Designing a nanobody against an Oscillospiraceae Smr domain-containing protein

How can a binder satisfy a surface where charged arginines lie beside nonpolar leucines and the backbone of a strand? That is the problem posed by this site on an Smr domain-containing protein from Oscillospiraceae.

The target sequence, possibly one domain of the protein: MREHSGILTVDLHGKNVYQARVTVDALLRRAGGGVYRIRLIHGHHGGTALRDFLRQEYAGHPKVRRLILSPDGGTTDLVLRAFC

The starting nanobody: EVQLVESGGGLVQAGGSLRLFCAASGFTVSRYVIAWLRQAPGKRREWVADIIGNYKPLYADSVKDRFTISRDNAKNTVSLQMNSLKPEDTAIYFCARGKGEYEYPRGGGDEDYDYWGQGTQVTVSS

Here is the predicted structure of the unmutated complex.
């Protein structure tokens, strides 16, 4: 897990859907006021289950304003709702 | 310059099928979320399905397994195949475009979309 310029970047390679849910839920609970975007690296080789799950699960999350999907399908960014 | 035009609506018996089309101009459909929403008489507009890039399409629970959204990149169109139609599916159907390239909206409400078609009526008789 890495934070730079208000973007929190997390690598989810090798996690299943359950492990990813636990990880991302924890990130959303703990993200400080300076974090406006969480970048989830998941790839798409060998399947799209994790990628599709993240979109389905987190697009409607109370802390999420919208998602930015990478054109290559390898990352999903959670753009967080505004803070003061 | 950006336009969305729906077509394919009509009257159909319960259990029947229809295919709706959304023709887009002024932008490339595959780079944006394109959604179908519907508004039944006296009800709020509700999200039905959407498609973006090569991501798996998503569907509202009420239409899952009966409706299929698809995209024809060469024709710059999105379609909605509606099978096993019920009277509850009676509504004006709209296609709409998300606000930015590869931006997926949070809730599927009206405020999540910048451009809308005029709508096409679907009426399912019992």
């Amino acid at each position: 897990m890495r934070e730079h310029s208000g973007i929190l970047t997390v690598d989810l390679h090798g996690k299943n859907v359950y492990q990813a849910r636990v990880t991302v839920d924890a990130l959303l609970r703990r993200a400080g006021g300076g974090v406006y975007r969480i970048r989830l690296i998941h790839g798409h080789h060998g399947g799209t289950a994790l990628r599709d799950f993240l979109r389905q699960e987190y697009a409607g999350h109370p802390k999420v304003r919208r998602l930015i999907l990478s054109p290559d399908g390898g990352t999903t960014d959670l753009v967080l709702r505004a803070f003061c | 310059e950006v336009q969305l035009v729906e077509s394919g609506g009509g009257l159909v018996q319960a259990g029947g099928s229809l295919r709706l089309f959304c023709a887009a101009s002024g932008f490339t459909v595959s780079r944006y979320v394109i959604a179908w929403l519907r508004q039944a008489p006296g009800k709020r507009r509700e999200w039905v399905a959407d498609i973006i890039g090569n991501y798996k399409p998503l569907y509202a629970d009420s239409v899952k397994d009966r409706f299929t959204i698809s995209r024809d990149n060469a024709k710059n169109t999105v379609s909605l195949q509606m099978n096993s139609l019920k009277p509850e599916d009676t509504a004006i159907y709209f296609c709409a475009r998300g606000k930015g390239e590869y931006e997926y909206p949070r809730g599927g409400g009206d405020e999540d979309y910048d451009y809308w078609g005029q709508g096409t009526q679907v009426t399912v008789s019992s």

Every structure here is modeled and every outcome is predicted from that model, with nothing measured. Numbering runs sequentially along each chain, and residues are the binder's unless marked as the target's.

At the start, the CDR2 loop meets the target helix carrying Arg51 and Arg55, while CDR3 pairs with the target strand at Leu67 and Leu69. Each design is made from, and compared with, the best design so far.

1. What does Asn54→Asp/Lys56→Pro/Lys99→Arg do? It is predicted to strengthen binding, and all three substitutions are carried forward. In CDR2, Asp54 replaces hydrogen bonds to target Arg51 with a salt bridge. Pro56, like the lysine, rests against target Asp52 and makes a backbone hydrogen bond to target Arg55. Position 99 has no steady contact. Charge pairing plausibly helps, though no substitution is isolated.

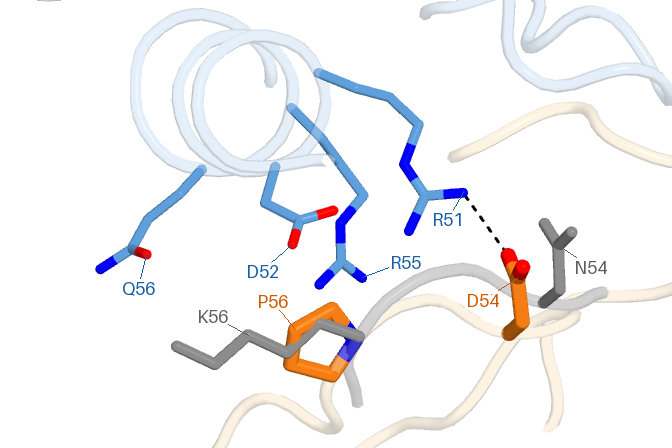
Lys56→Pro/Asn54→Asp beside target Arg51, Asp52, Arg55 and Gln56, with old side chains gray, new ones orange and target residues blue. These views use one predicted model apiece and draw its polar contacts as dashes; some don't hold up in repeat predictions, and the text doesn't count them.

2. How does Leu58→Glu/Arg106→Leu fare? The calculation strongly disfavors it and finds no reliable pose. Leu58 in CDR2 had leaned on target Arg55 and Gln56, while Arg106 in CDR3 hydrogen-bonded to the target backbone at His61 and Val64. A leucine side chain cannot make those bonds, but either substitution could be responsible.

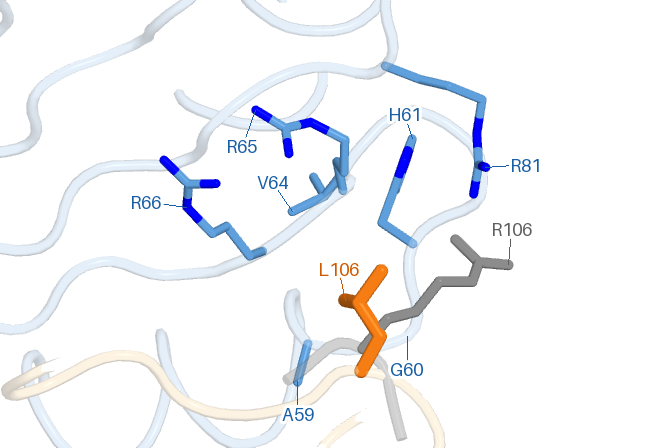
Arg106→Leu with target Gly60, His61, Val64 and Arg65.

3. What about Tyr55→Thr/Arg106→Gln? Predicted affinity decreases sharply, and the binder's placement becomes uncertain. Tyr55 in CDR2 had spanned target Arg51, Arg55 and Leu69, probably beyond threonine's reach. Glutamine can still donate hydrogen bonds, but is shorter than arginine and uncharged.

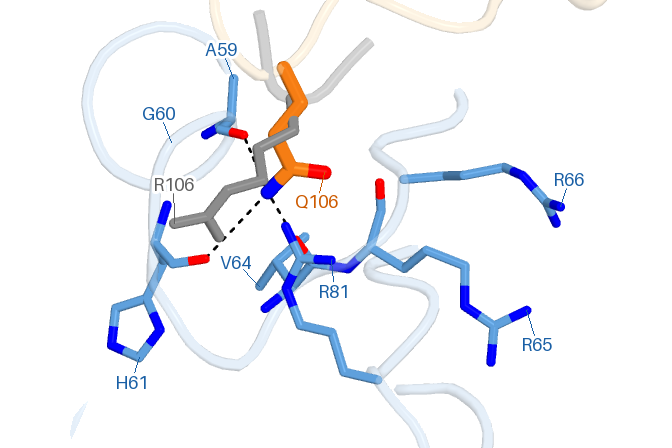
Arg106→Gln with target Gly60, His61, Val64 and Arg65.

4. What follows from Leu58→Val/Tyr102→Arg? The pair is expected to hurt. The shorter Val58 loses target Gln56 and only grazes target Arg55. In CDR3, Arg102 keeps the contacts with target Leu69 and Pro71 and adds hydrogen bonds to the target backbone at Leu69 and Ser70, but Tyr104 comes off target Leu69. Lost packing may outweigh the added bonds.

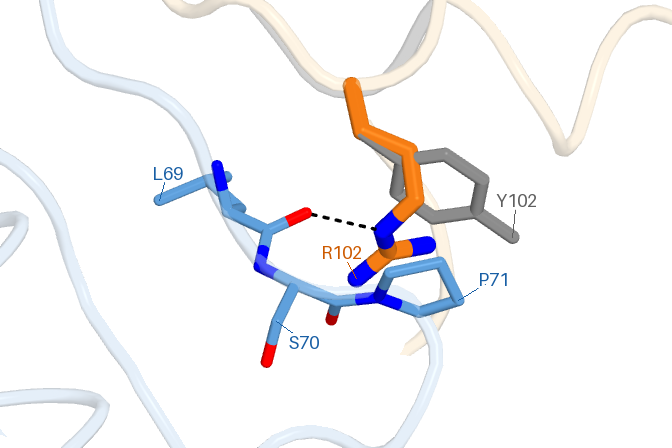
Tyr102→Arg with target Leu69, Ser70 and Pro71.

5. How is Ile52→Leu/Tyr55→Leu judged? It is predicted to be very harmful, and no trustworthy pose emerges. Both original CDR2 residues had touched target Leu69. The replacements are also nonpolar, which suggests that shape matters as well as hydrophobicity.

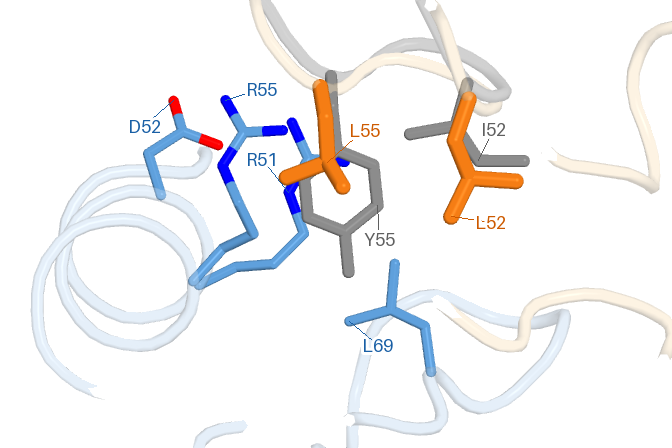
Tyr55→Leu/Ile52→Leu with target Arg51, Asp52, Arg55 and Leu69.

6. What does Pro57→Thr do? It is predicted to weaken binding. Neither residue steadily touches the target, so contacts do not explain this. Proline's ring may help hold CDR2 in shape.

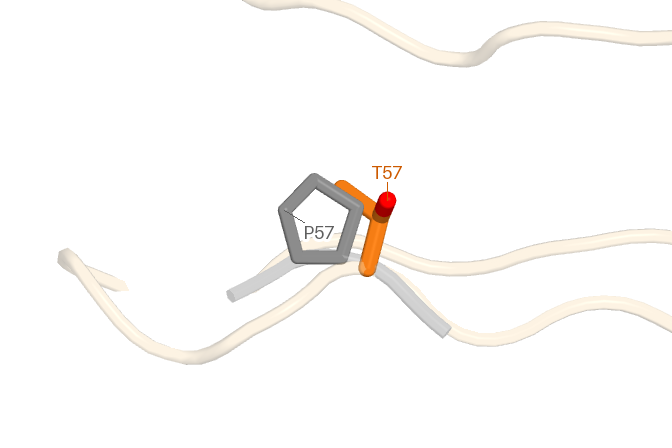
Pro57→Thr, with no target residue close enough to draw.

7. And Ser30→Gly? It is predicted to be harmless, but brings no gain and is not kept. This CDR1 position makes no lasting target contact with or without its side chain.

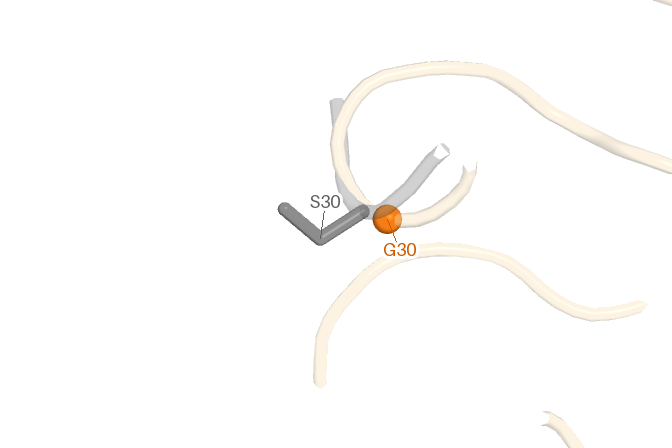
Ser30→Gly, with no target residue close enough to draw.

8. What comes of Tyr102→Gly? The calculation disfavors it. The backbone hydrogen bond to target Leu69 survives, but the ring's packing against target Leu69 and Pro71 disappears. Arg106 also loses its bonds to target His61 and Val64, so glycine may loosen the wider loop.

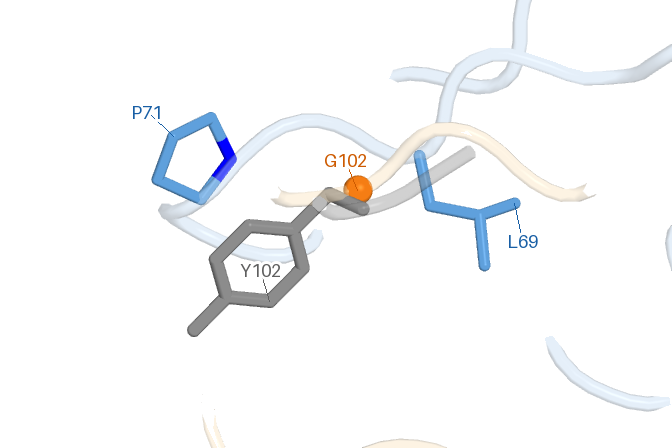
Tyr102→Gly with target Leu69 and Pro71.

9. How does Tyr104→Phe/Pro105→Gly fare? Predicted affinity is about unchanged, and the pair is not kept. Phe104 still lies against target Arg55, Ala59 and Leu69 and pairs with target Leu67, so the hydroxyl seems dispensable here. Position 105 still only brushes the target. Arg106 trades its bonds to the target backbone for contact with target Ala59.

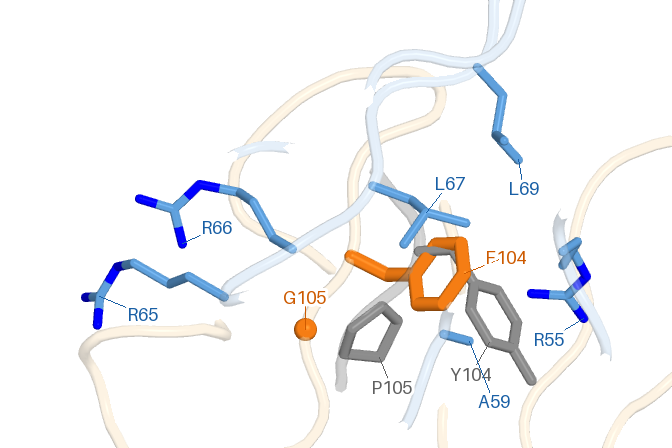
Tyr104→Phe/Pro105→Gly with target Arg55, Ala59, Arg66, Leu67 and Leu69.

10. What about Pro105→Thr alone? It is predicted to be helpful and is carried forward. Threonine skims target Arg65 and Arg66, much as proline skimmed target Ala59 and Arg66. However, Tyr104 gains a hydrogen bond to target Arg55, and Arg106 leaves target Gly60, His61 and Val64 for target Ala59. The benefit may lie in how these CDR3 neighbors settle.

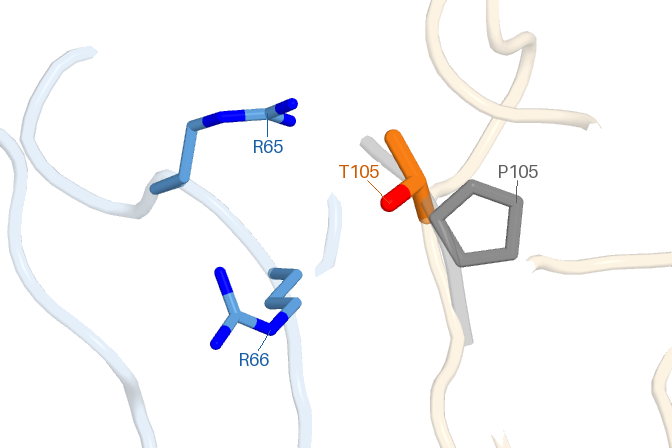
Pro105→Thr with target Arg65 and Arg66.

11. What does Tyr104→Trp/Arg106→Val do? It is predicted to weaken binding greatly. The pose shifts: Trp104 takes over Tyr102's contacts with target Leu69 and Pro71, while Val106 pairs with target Leu67 in Tyr104's place. The larger ring may not fit the old site, though valine's preference for strands could also promote the slip.

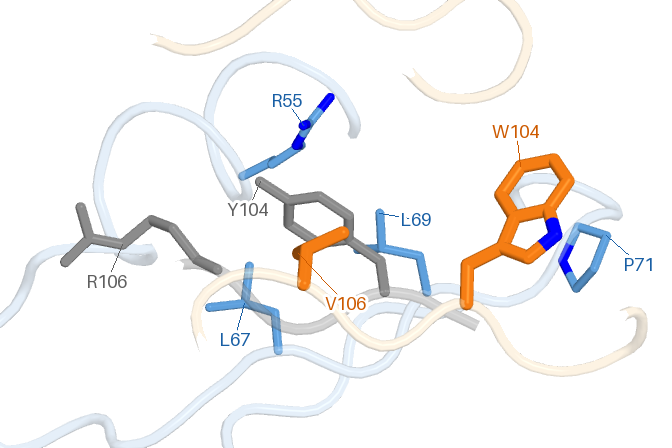
Tyr104→Trp/Arg106→Val with target Arg55, Leu67, Leu69 and Pro71, the old binder laid onto the new pose.

12. How is Asp54→Tyr/Tyr104→Trp/Arg106→Glu judged? It is heavily disfavored by the calculation, leaving no dependable pose. The design removes the charge that paired with target Arg51, enlarges the ring beside target Arg55 and reverses the charge beside target Ala59. Their effects cannot be separated.

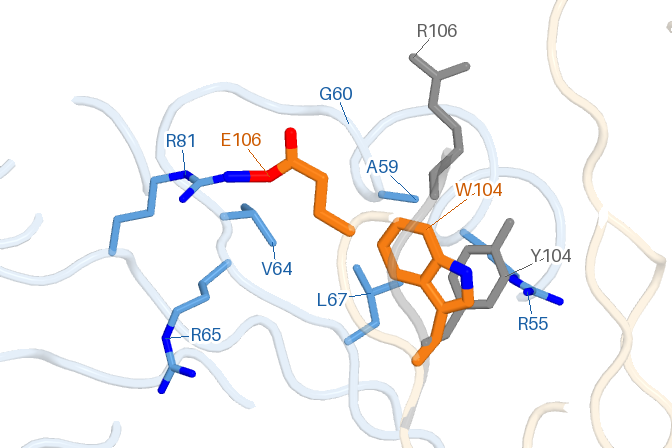
Tyr104→Trp/Arg106→Glu with target Arg55, Ala59, Arg65 and Leu67.

13. What does Tyr102→Gly do with Thr105 present? It is predicted to be harmless, though it is not kept. Packing against target Leu69 and Pro71 again vanishes while the backbone bond persists, and Leu58 loses target Gln56. The ring's value apparently depends on the surrounding loop.

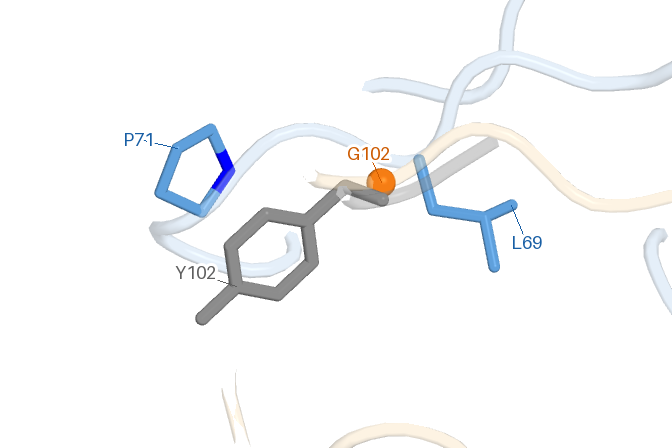
Tyr102→Gly beside target Leu69 and Pro71.

14. What about Tyr55→Thr alone? Predicted affinity decreases steeply. Threonine still touches target Arg51 and Arg55, even hydrogen-bonding to the latter, but misses target Leu69. Tyr104 also loses its packing against target Leu67 and Leu69. Tyr55's ring therefore seems to support a nonpolar cluster shared by both loops.

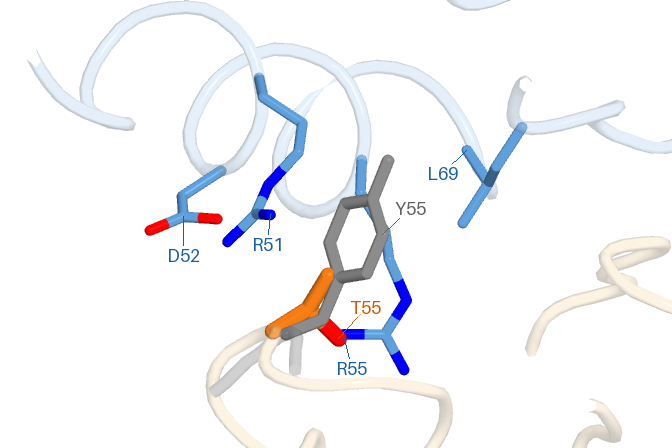
Tyr55→Thr with target Arg51, Asp52, Arg55 and Leu69.

15. What comes of Val33→Leu/Asp114→Ala? The calculation favors it, and both substitutions are carried forward. Neither position, in CDR1 and CDR3 respectively, steadily contacts the target before or after. Ile52 gains packing against target Arg55, while Arg99 approaches the like-charged target Arg66. The effect is presumably indirect, and the contacts do not clearly explain it.

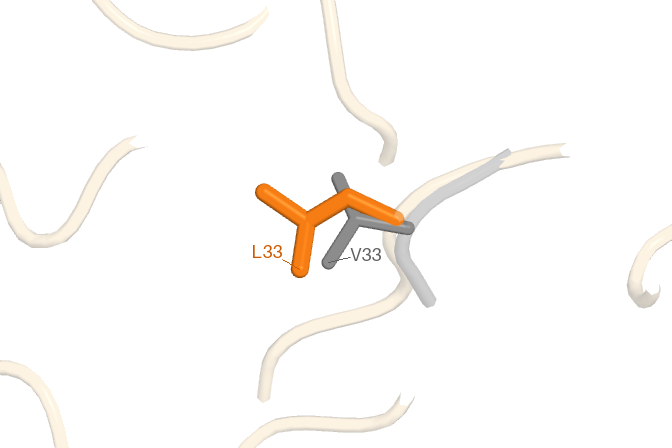
Val33→Leu, with no target residue close enough to draw.

16. How does Tyr102→Gly fare in this background? Predicted affinity stays about level, and tyrosine is retained. Glycine preserves the backbone bond to target Leu69 without the ring's packing, and Arg106 loses target Ala59. Backbone pairing appears sufficient at 102 here.

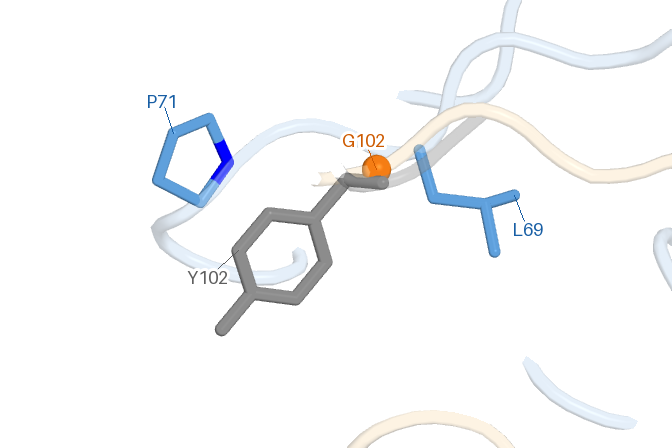
Tyr102→Gly near target Leu69 and Pro71.

17. And Asp54→Gly/Tyr55→Met/Arg99→Tyr? This is expected to hurt badly, and the binder cannot be placed reliably. It removes a like charge near target Arg66, but also the salt bridge to target Arg51 and the ring reaching target Leu69. Flexible methionine may replace that ring poorly, though it is not tested alone.

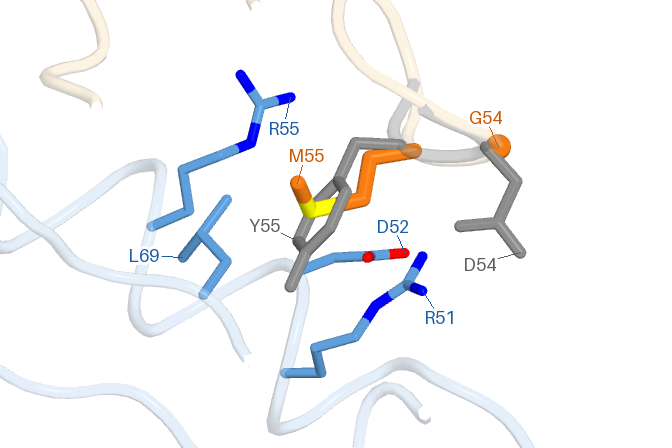
Tyr55→Met/Asp54→Gly with target Arg51, Asp52, Arg55 and Leu69, the variant laid onto the earlier pose.

18. What follows from Leu58→Asn/Thr105→Pro/Arg106→Pro? It is predicted to be very harmful. Asn58 exchanges packing against the helix for a hydrogen bond to target Gln56, and Pro105 makes only glancing contact. Pro106 lies against target Arg65 and Arg66, abandoning arginine's contacts with target Gln56 and Ala59. Target Arg55 also loses Ile52's packing and a salt bridge from Asp50, suggesting a looser hold on the helix.

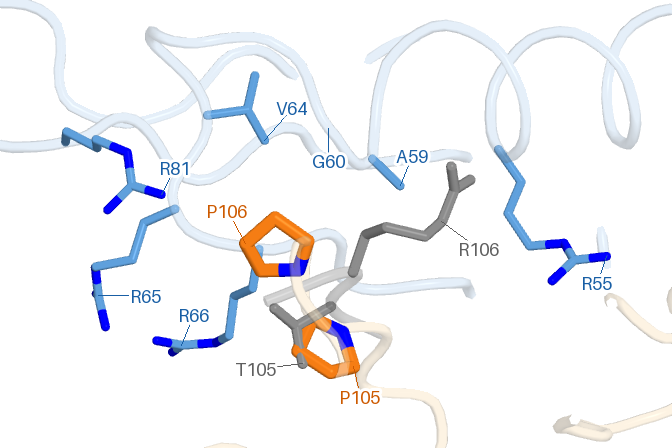
Arg106→Pro/Thr105→Pro with target Arg55, Ala59, Arg65 and Arg66.

19. What does Tyr102→Arg/Arg106→Ser do? Predicted affinity decreases greatly. Arg102 keeps its backbone bond to target Leu69 but packs only against target Pro71, and the small Ser106 scarcely reaches the helix. Ile52 loses target Leu69, while Tyr104 loses target Ala59 and its hydrogen bond to target Arg55. The cost seems spread across both loops.

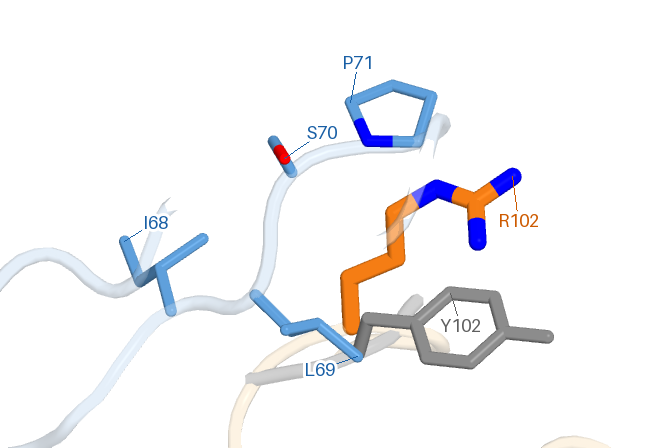
Tyr102→Arg with target Ile68, Leu69, Ser70 and Pro71.

The best overall is design 15, carrying Val33→Leu/Asn54→Asp/Lys56→Pro/Lys99→Arg/Pro105→Thr/Asp114→Ala. Its interface is modeled with confidence, and it is predicted to bind far better than the start.

Its sequence: EVQLVESGGGLVQAGGSLRLFCAASGFTVSRYLIAWLRQAPGKRREWVADIIGDYPPLYADSVKDRFTISRDNAKNTVSLQMNSLKPEDTAIYFCARGRGEYEYTRGGGDEDYAYWGQGTQVTVSS

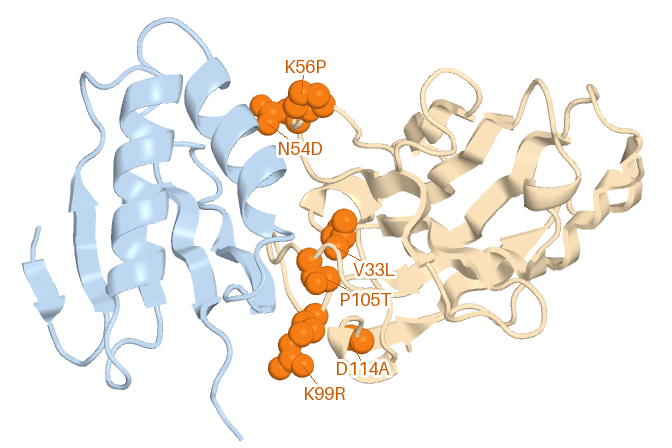
The whole final complex, with the target pale blue, the binder pale orange and side chains that differ from the start as orange spheres.

What, then, does this target want? The predictions favor aromatic rings at binder positions 55 and 104, both spanning target Arg55 and Leu69. The evidence is clearest for Tyr55, while 104 appears to accept tyrosine or phenylalanine. Around them, the favored design places nonpolar Ile52 and Leu58, and matches Asp50, Asp54 and Glu103 to target Arg55, Arg51 and Arg66 respectively. The backbone at 102 and 104 pairs with the target strand, and the side chain at 102 can be spared once threonine replaces proline at 105.

The predictions argue against threonine at 55 or 57. Designs that replace Leu58 or Arg106, or put tryptophan at 104, are also disfavored, although those substitutions always come with others. Above all, the calculation favors preserving the packing around target Arg55 and Leu69 over trading it for extra hydrogen bonds.